# Side-chain swaps in an antibody against an LTD domain-containing protein

Target, an LTD domain-containing protein from a Deltaproteobacteria bacterium: MAVLAGCERAPLPLECEQIPSGAIAVTEVRGPQSGADTWGQWIEIANTTQESLGLAGLVLEIYKLDGSGRHQMVVRDHDARLDPGEYYVLGRFPPDSPPPHVDWGFEDDFSGDIYTDAVLEVRSCQQLLDRVVWRNLPSEGSLSYDGRLQPDAALNDDDANWCNDRTPSESDGGTQAGLPGTPKEANHPCE

Starting antibody Fv: VH: EVQLVESGGGLVQPGGSLRLSCAASGFSILKYYMHWVRQAPGQGLEWVAYILAVGGSTSYADSVKGRFTISADTSKNTAYLQMNSLRAEDTAVYYCARLTLKRLRGRATKVMEYWGQGTLVTVSS VL: DIQMTQSPSSLSASVGDRVTITCRASQSIYDFLAWYQQKPGKAPKLLIYSADNLESGVPSRFSGSRSGTDFTLTISSLQPEDFATYYCQQNLWFSPYGTFGQGTKVEIK

Backbone model:
Amino acid sequence: MAVLAGCERAPLPLECEQIPSGAIAVTEVRGPQSGADTWGQWIEIANTTQESLGLAGLVLEIYKLDGSGRHQMVVRDHDARLDPGEYYVLGRFPPDSPPPHVDWGFEDDFSGDIYTDAVLEVRSCQQLLDRVVWRNLPSEGSLSYDGRLQPDAALNDDDANWCNDRTPSESDGGTQAGLPGTPKEANHPCE
Amino acid sequence: EVQLVESGGGLVQPGGSLRLSCAASGFSILKYYMHWVRQAPGQGLEWVAYILAVGGSTSYADSVKGRFTISADTSKNTAYLQMNSLRAEDTAVYYCARLTLKRLRGRATKVMEYWGQGTLVTVSS
Amino acid sequence: DIQMTQSPSSLSASVGDRVTITCRASQSIYDFLAWYQQKPGKAPKLLIYSADNLESGVPSRFSGSRSGTDFTLTISSLQPEDFATYYCQQNLWFSPYGTFGQGTKVEIK
């Protein structure tokens, strides 16, 4: 299937959660990988507040640096929640049965590759929560916000607080391929 | 090995000034919240101030606002507490501490994991 | 501001006793609470983080628990080296600092 008909799914504005700006921050992005890979492409967000957040209707919009190629990935899990100190992973997988390291599959909304140079915006109920910009997304491992720092929607705007996480898998049971990143966990320090 | 060493304490008259230092080794202070916590004789722990050198974020307890200034020199890997207009109630052992993000399965938390040995400040006329 | 009310302020106990110390938060802090041990003339030492997680190297006789806004530190069988003052601290996720309880001094009977 070369092209999905965009806008065939109506927006679901009444199913969104009211979330303050800065309450969610992007912490890790794993793009297309150059070798064998079982971890897939995904985006990780974190709760920066002391409140439990409902994520139903959360929208991640990705586009190229020139503003073209806009796609929206929507959390359609009515029961999705993100507690203080927790991480949530959206991945390019089917929504009904993503792998254990992914909480929500966005493949029905966007089946292309995460762009190597991109803008990503996180919104709920039209409120912008976080915006990150990257260039030269790594083809081995993930682009990772420094794990020495707690998640923060302002500090994650500084390129100096990001690095490429090329940490090998700690255990090799023979079923996984590729550098995993830290999905659903605090990131490694950017030494 | 992470180590924190405080210095600069001593005896000072009310209204005087002192500057405390917290020399860190085994890590760079740039991306860690560095704290001062004090303990008056026979009393509990009281948070005083923090600094995060990356981004320049600082905060102070109400009891010291306007009188104390926290700073960091990343080239010397040292945090400082400038204490002005000292009062008798500022008499305490002053500790520096590093806030560390602890990784748990599926979540994170933060704690003052590493502490220095403390330096005594006595404000007496 | 979140107040941490720690009780008792002191207690006397014998080696081998089970000791229970409590902290109450003035509002919900989830599991964002740490316990510290302090011996005279020494800096505090982290014992427990996130309400019930034991720091590396801390003996298993120490444990923590939570019920709502009430947090408990338990020493199952008190040892001579456990006579010290114990502090709780709230560590709110959104804030880089937190408040301490007033401390509980555990003394030999």

The site consisted mostly of target loops, around T48–S52, D83–G85, G147–P151 and K184–H188, with neighbouring strand residues such as D146. Numbering is sequential along each chain, and residues not labelled heavy-chain or light-chain are the target's. All structures and binding outcomes here were computed by a model, and none was measured. Each variant was compared with the working design, the best so far.

## Heavy-chain L101→Y

Heavy-chain L101, in CDR-H3, rested against Q150. With tyrosine there, the model judged the antibody far less likely to bind. It found no reliable arrangement of the complex, perhaps because the long, rigid ring did not fit.

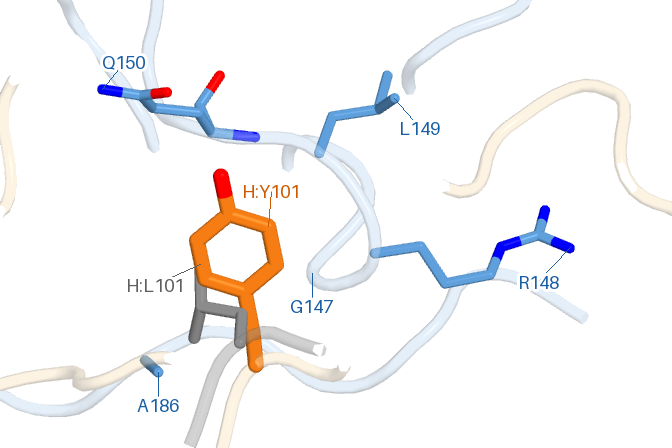
Heavy-chain L101→Y near R148, L149 and Q150, with the old side chain gray, the new one orange and target residues blue. Each close-up shows one of several predicted models, with close polar atoms joined by dashes; the discussion ignores those that don't recur across predictions.

## Heavy-chain Y32→F and light-chain I29→W

Heavy-chain Y32 lay against R148, while light-chain I29 only grazed Q50. The double variant was much less likely to bind, by the model. The phenylalanine still met R148 and the tryptophan reached P84, but heavy-chain L101 and light-chain W93 lost their packing against Q150, and heavy-chain R107 left E86. The added bulk may have shifted the interface, though neither swap was tested alone.

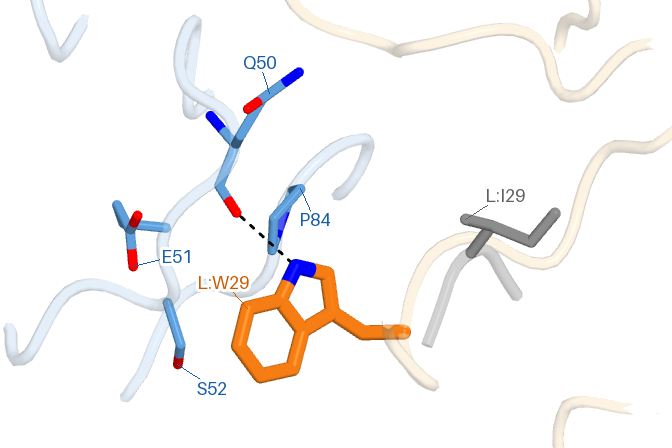
Light-chain I29→W near Q50 and P84, with the old binder superposed on the new pose.

## Heavy-chain L52→I and light-chain F32→L

Heavy-chain L52 contacted L149, and light-chain F32 contacted P84. The predicted likelihood of binding fell sharply, and the model could not place the variant with confidence. Aromatic rings stack well against proline, so losing one may have mattered, but the altered branching at heavy-chain 52 could equally have been responsible.

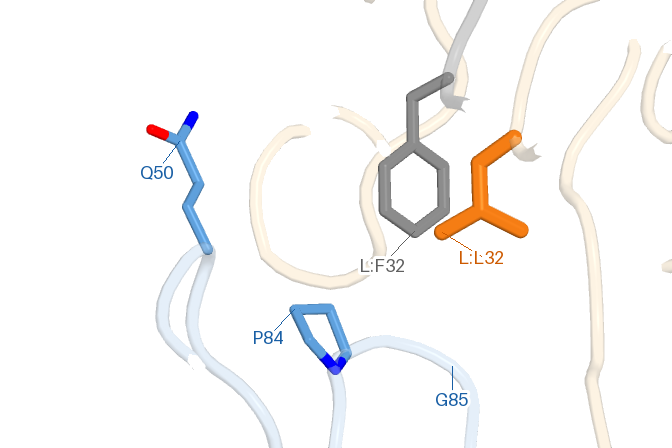
Light-chain F32→L near Q50, P84 and G85.

## Light-chain W93→L

Light-chain W93, in CDR-L3, lay among T48, P84, G85, Q150 and P151. Its side chain hydrogen-bonded to the N47 backbone, and its own backbone to Q50 and Q150. Leucine made binding far less likely in the model, and no dependable pose emerged. It has neither the indole's breadth nor its NH donor, and probably could not bridge these target segments.

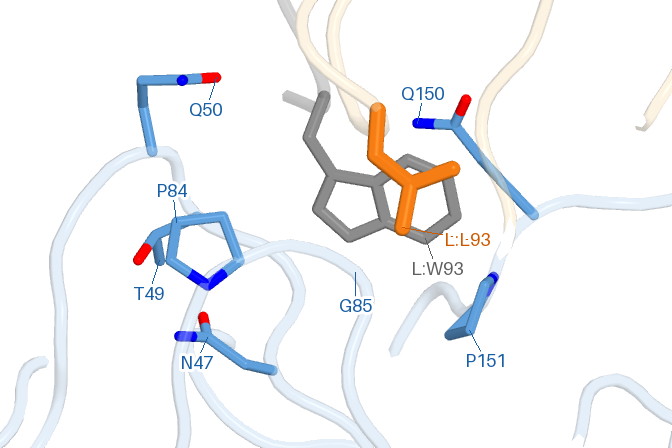
Light-chain W93→L near N47, P84 and Q150, with the variant superposed on the earlier pose.

## Heavy-chain L101→I

This swap replaced the leucine beside Q150 with its isomer. By the model, the variant was more likely to bind, and it became the working design. Isoleucine kept the same contact, so the contacts did not explain the gain. Given the tyrosine result, a compact aliphatic residue seemed to suit the position.

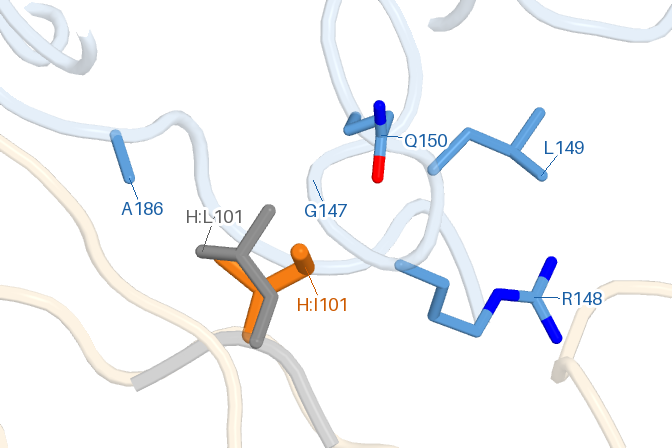
Heavy-chain L101→I near R148, L149 and Q150.

## Light-chain Y30→V

In the working design, light-chain Y30 covered D83 and P84. Valine left the antibody much less likely to bind, according to the model, with its placement uncertain. A short, branched side chain presumably could not replace the ring's flat surface.

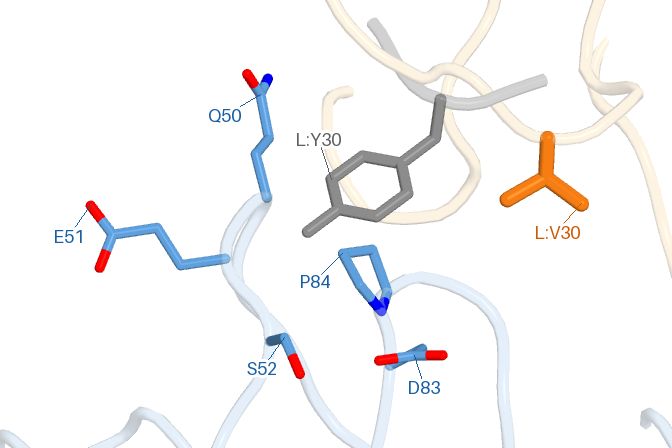
Light-chain Y30→V near D83 and P84.

## Light-chain L92→M

Light-chain L92 leaned against Q50. The model rated the methionine variant far less likely to bind and settled on no convincing complex. Methionine is similarly hydrophobic but unbranched and more flexible, so shape may have mattered here.

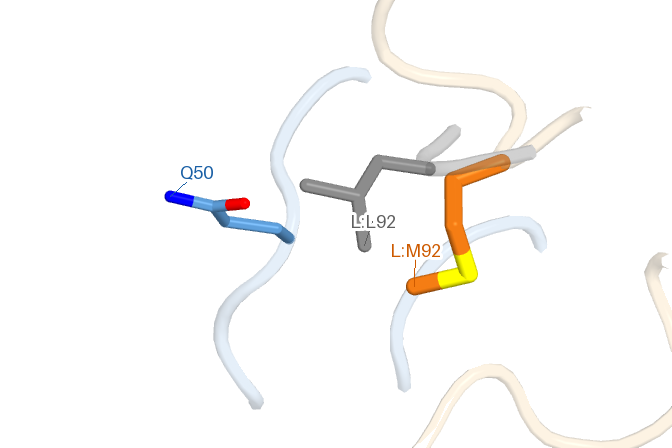
Light-chain L92→M beside Q50.

## Heavy-chain Y32→E and R103→V

Heavy-chain Y32 contacted R148. Heavy-chain R103 formed a salt bridge with E185 and lay against A186, hydrogen-bonding to its backbone. Together the swaps made predicted binding much less likely, and the pose was unresolved. Valine could supply neither of arginine's polar interactions, and any attraction between the new glutamate and R148 was apparently insufficient. The swaps' separate effects remained unknown.

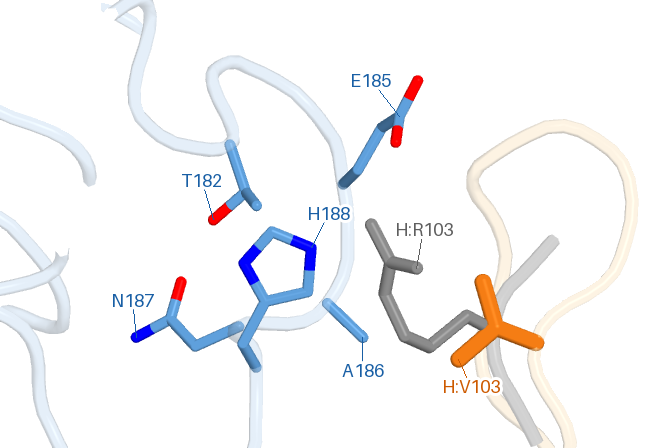
Heavy-chain R103→V near E185 and A186.

## Heavy-chain R107→Q

Heavy-chain R107 lay along E86. With glutamine, the computed chance of binding dropped steeply. The new side chain only brushed G85, E86 and K184. Arginine's length and positive charge may have suited this acidic neighbour, although no salt bridge had been seen.

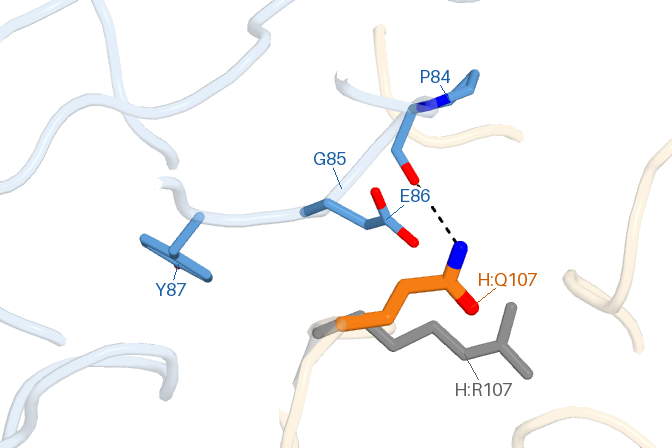
Heavy-chain R107→Q near G85 and E86.

## Light-chain Y30→P

Proline replaced the tyrosine that covered D83 and P84. This variant was far less likely to bind, by the model, and had no trustworthy pose. Proline constrains the backbone, but the similar result with valine suggested loss of the ring as a shared cause.

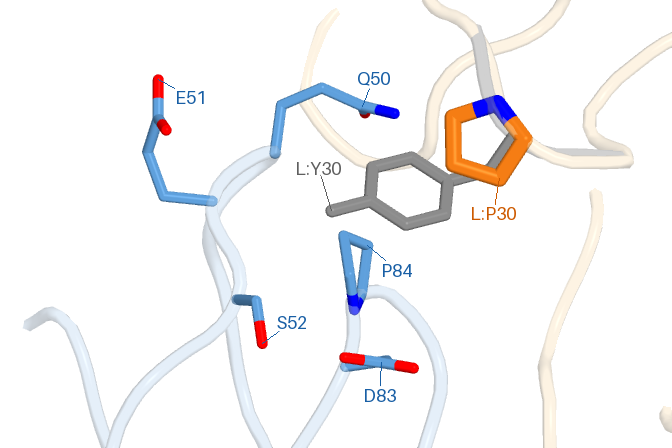
Light-chain Y30→P near D83 and P84, with the variant superposed on the earlier pose.

## Heavy-chain L52→N

Heavy-chain L52, which had contacted L149 in the starting design, became asparagine. The model found binding much less likely and could not dock the variant reliably. A polar amide was probably a poor partner for the hydrophobic L149 and nearby L155.

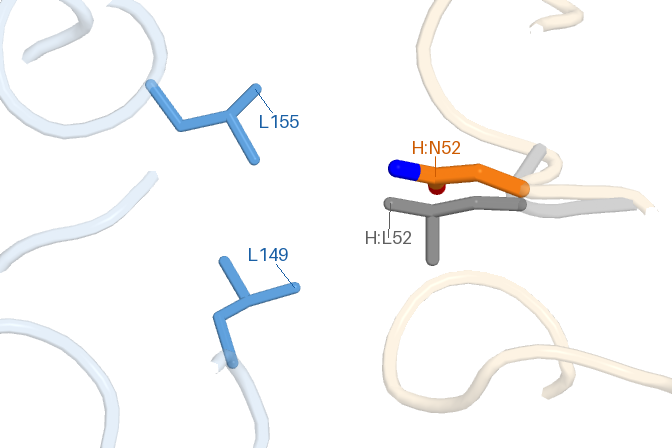
Heavy-chain L52→N near L149 and L155, with the variant superposed on the earlier pose.

## Light-chain F94→Q

Light-chain F94 sat against T49 and Q50. Glutamine made the antibody more likely to bind, by the model, and was carried forward. It preserved both contacts and added hydrogen bonds, from its backbone to Q50 and from its side chain to the Q50 backbone. This polar loop seemed to prefer a residue able to pack and hydrogen-bond at once.

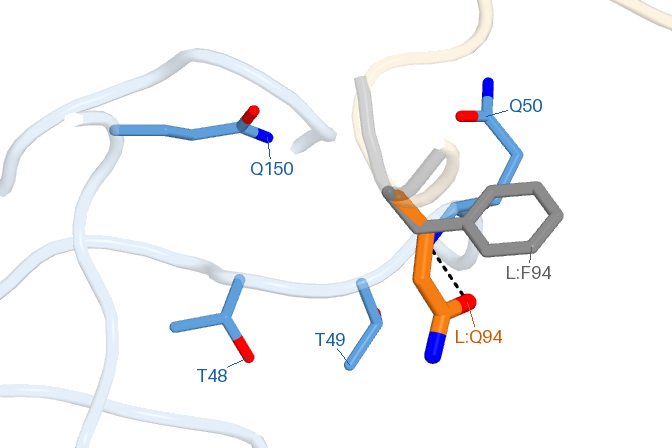
Light-chain F94→Q near T49 and Q50.

## Heavy-chain G55→A and G106→Y

Heavy-chain G55 had no consistent target contact, and heavy-chain G106 merely skimmed G85–Y87, K184 and E185. The predicted likelihood of binding rose, and both swaps entered the working design. The alanine lightly touched L155, while the tyrosine settled against K184. Aromatic rings pair well with lysine, and replacing glycines can steady loops, but the gain could not be assigned to either swap.

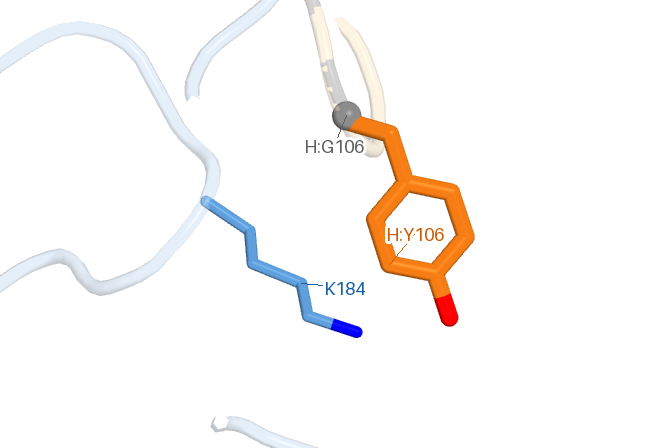
Heavy-chain G106→Y beside K184.

## Heavy-chain L52→T

Heavy-chain L52 now made only glancing contact with L149 and L155. With threonine, the model considered binding far less likely and gave no secure pose. Such light contacts hardly explained the loss. Since every replacement here accompanied a large drop, leucine's particular shape may also have supported the antibody's own loops.

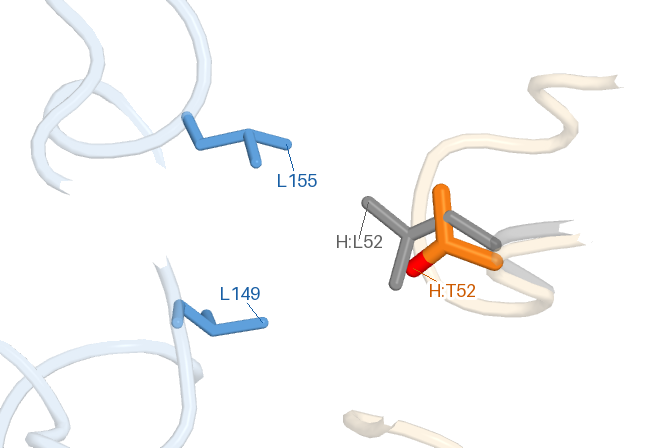
Heavy-chain L52→T near L149 and L155.

## Light-chain I29→N

Light-chain I29 was at the fringe of the interface, just reaching Q50. The asparagine variant was about as likely to bind as before, by the model, and was not kept. Its contact with Q50 was equally faint, suggesting that the target was indifferent to polarity here.

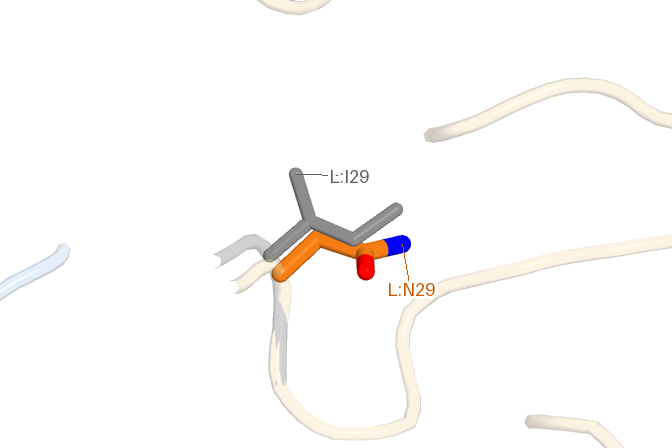
Light-chain I29→N, with no target residue close enough to be drawn.

## The resulting design

The best design carried heavy-chain G55→A, L101→I and G106→Y with light-chain F94→Q. By the model, it was far more likely to bind than the starting antibody, and its interface was predicted with confidence.

Final sequence: VH: EVQLVESGGGLVQPGGSLRLSCAASGFSILKYYMHWVRQAPGQGLEWVAYILAVAGSTSYADSVKGRFTISADTSKNTAYLQMNSLRAEDTAVYYCARLTIKRLRYRATKVMEYWGQGTLVTVSS VL: DIQMTQSPSSLSASVGDRVTITCRASQSIYDFLAWYQQKPGKAPKLLIYSADNLESGVPSRFSGSRSGTDFTLTISSLQPEDFATYYCQQNLWQSPYGTFGQGTKVEIK

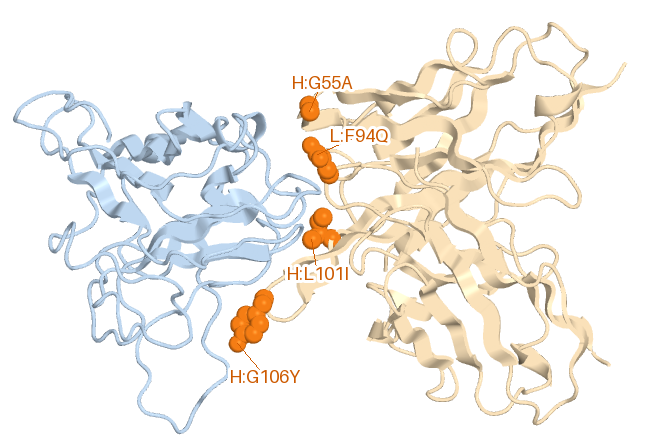
The whole final complex, with the target pale blue, the antibody pale orange and the changed side chains as orange spheres.

## What the target wanted

On the light chain, the predictions favored tryptophan at 93 to bridge the target's loops, tyrosine at 30 over D83 and P84, leucine at 92, and a hydrogen-bonding glutamine at 94 beside Q50. Light-chain F32 also covered P84, though it was changed only in a pair.

On the heavy chain, they favored isoleucine at 101 against L149 and Q150, leucine at 52, and alanine at 55 together with tyrosine at 106. Arginine was preferred to glutamine at 107, although it was not among the final contacts. Heavy-chain K31 and R103 formed salt bridges with D146 and E185, Y32 met R148, K110 hydrogen-bonded to Q150, and the A108 backbone bonded to that of G85. None of these was tested alone.

The predictions argued against shrinking light-chain Y30 or W93, placing a bulky ring at heavy-chain 101, or assuming that similar hydrophobic residues were interchangeable.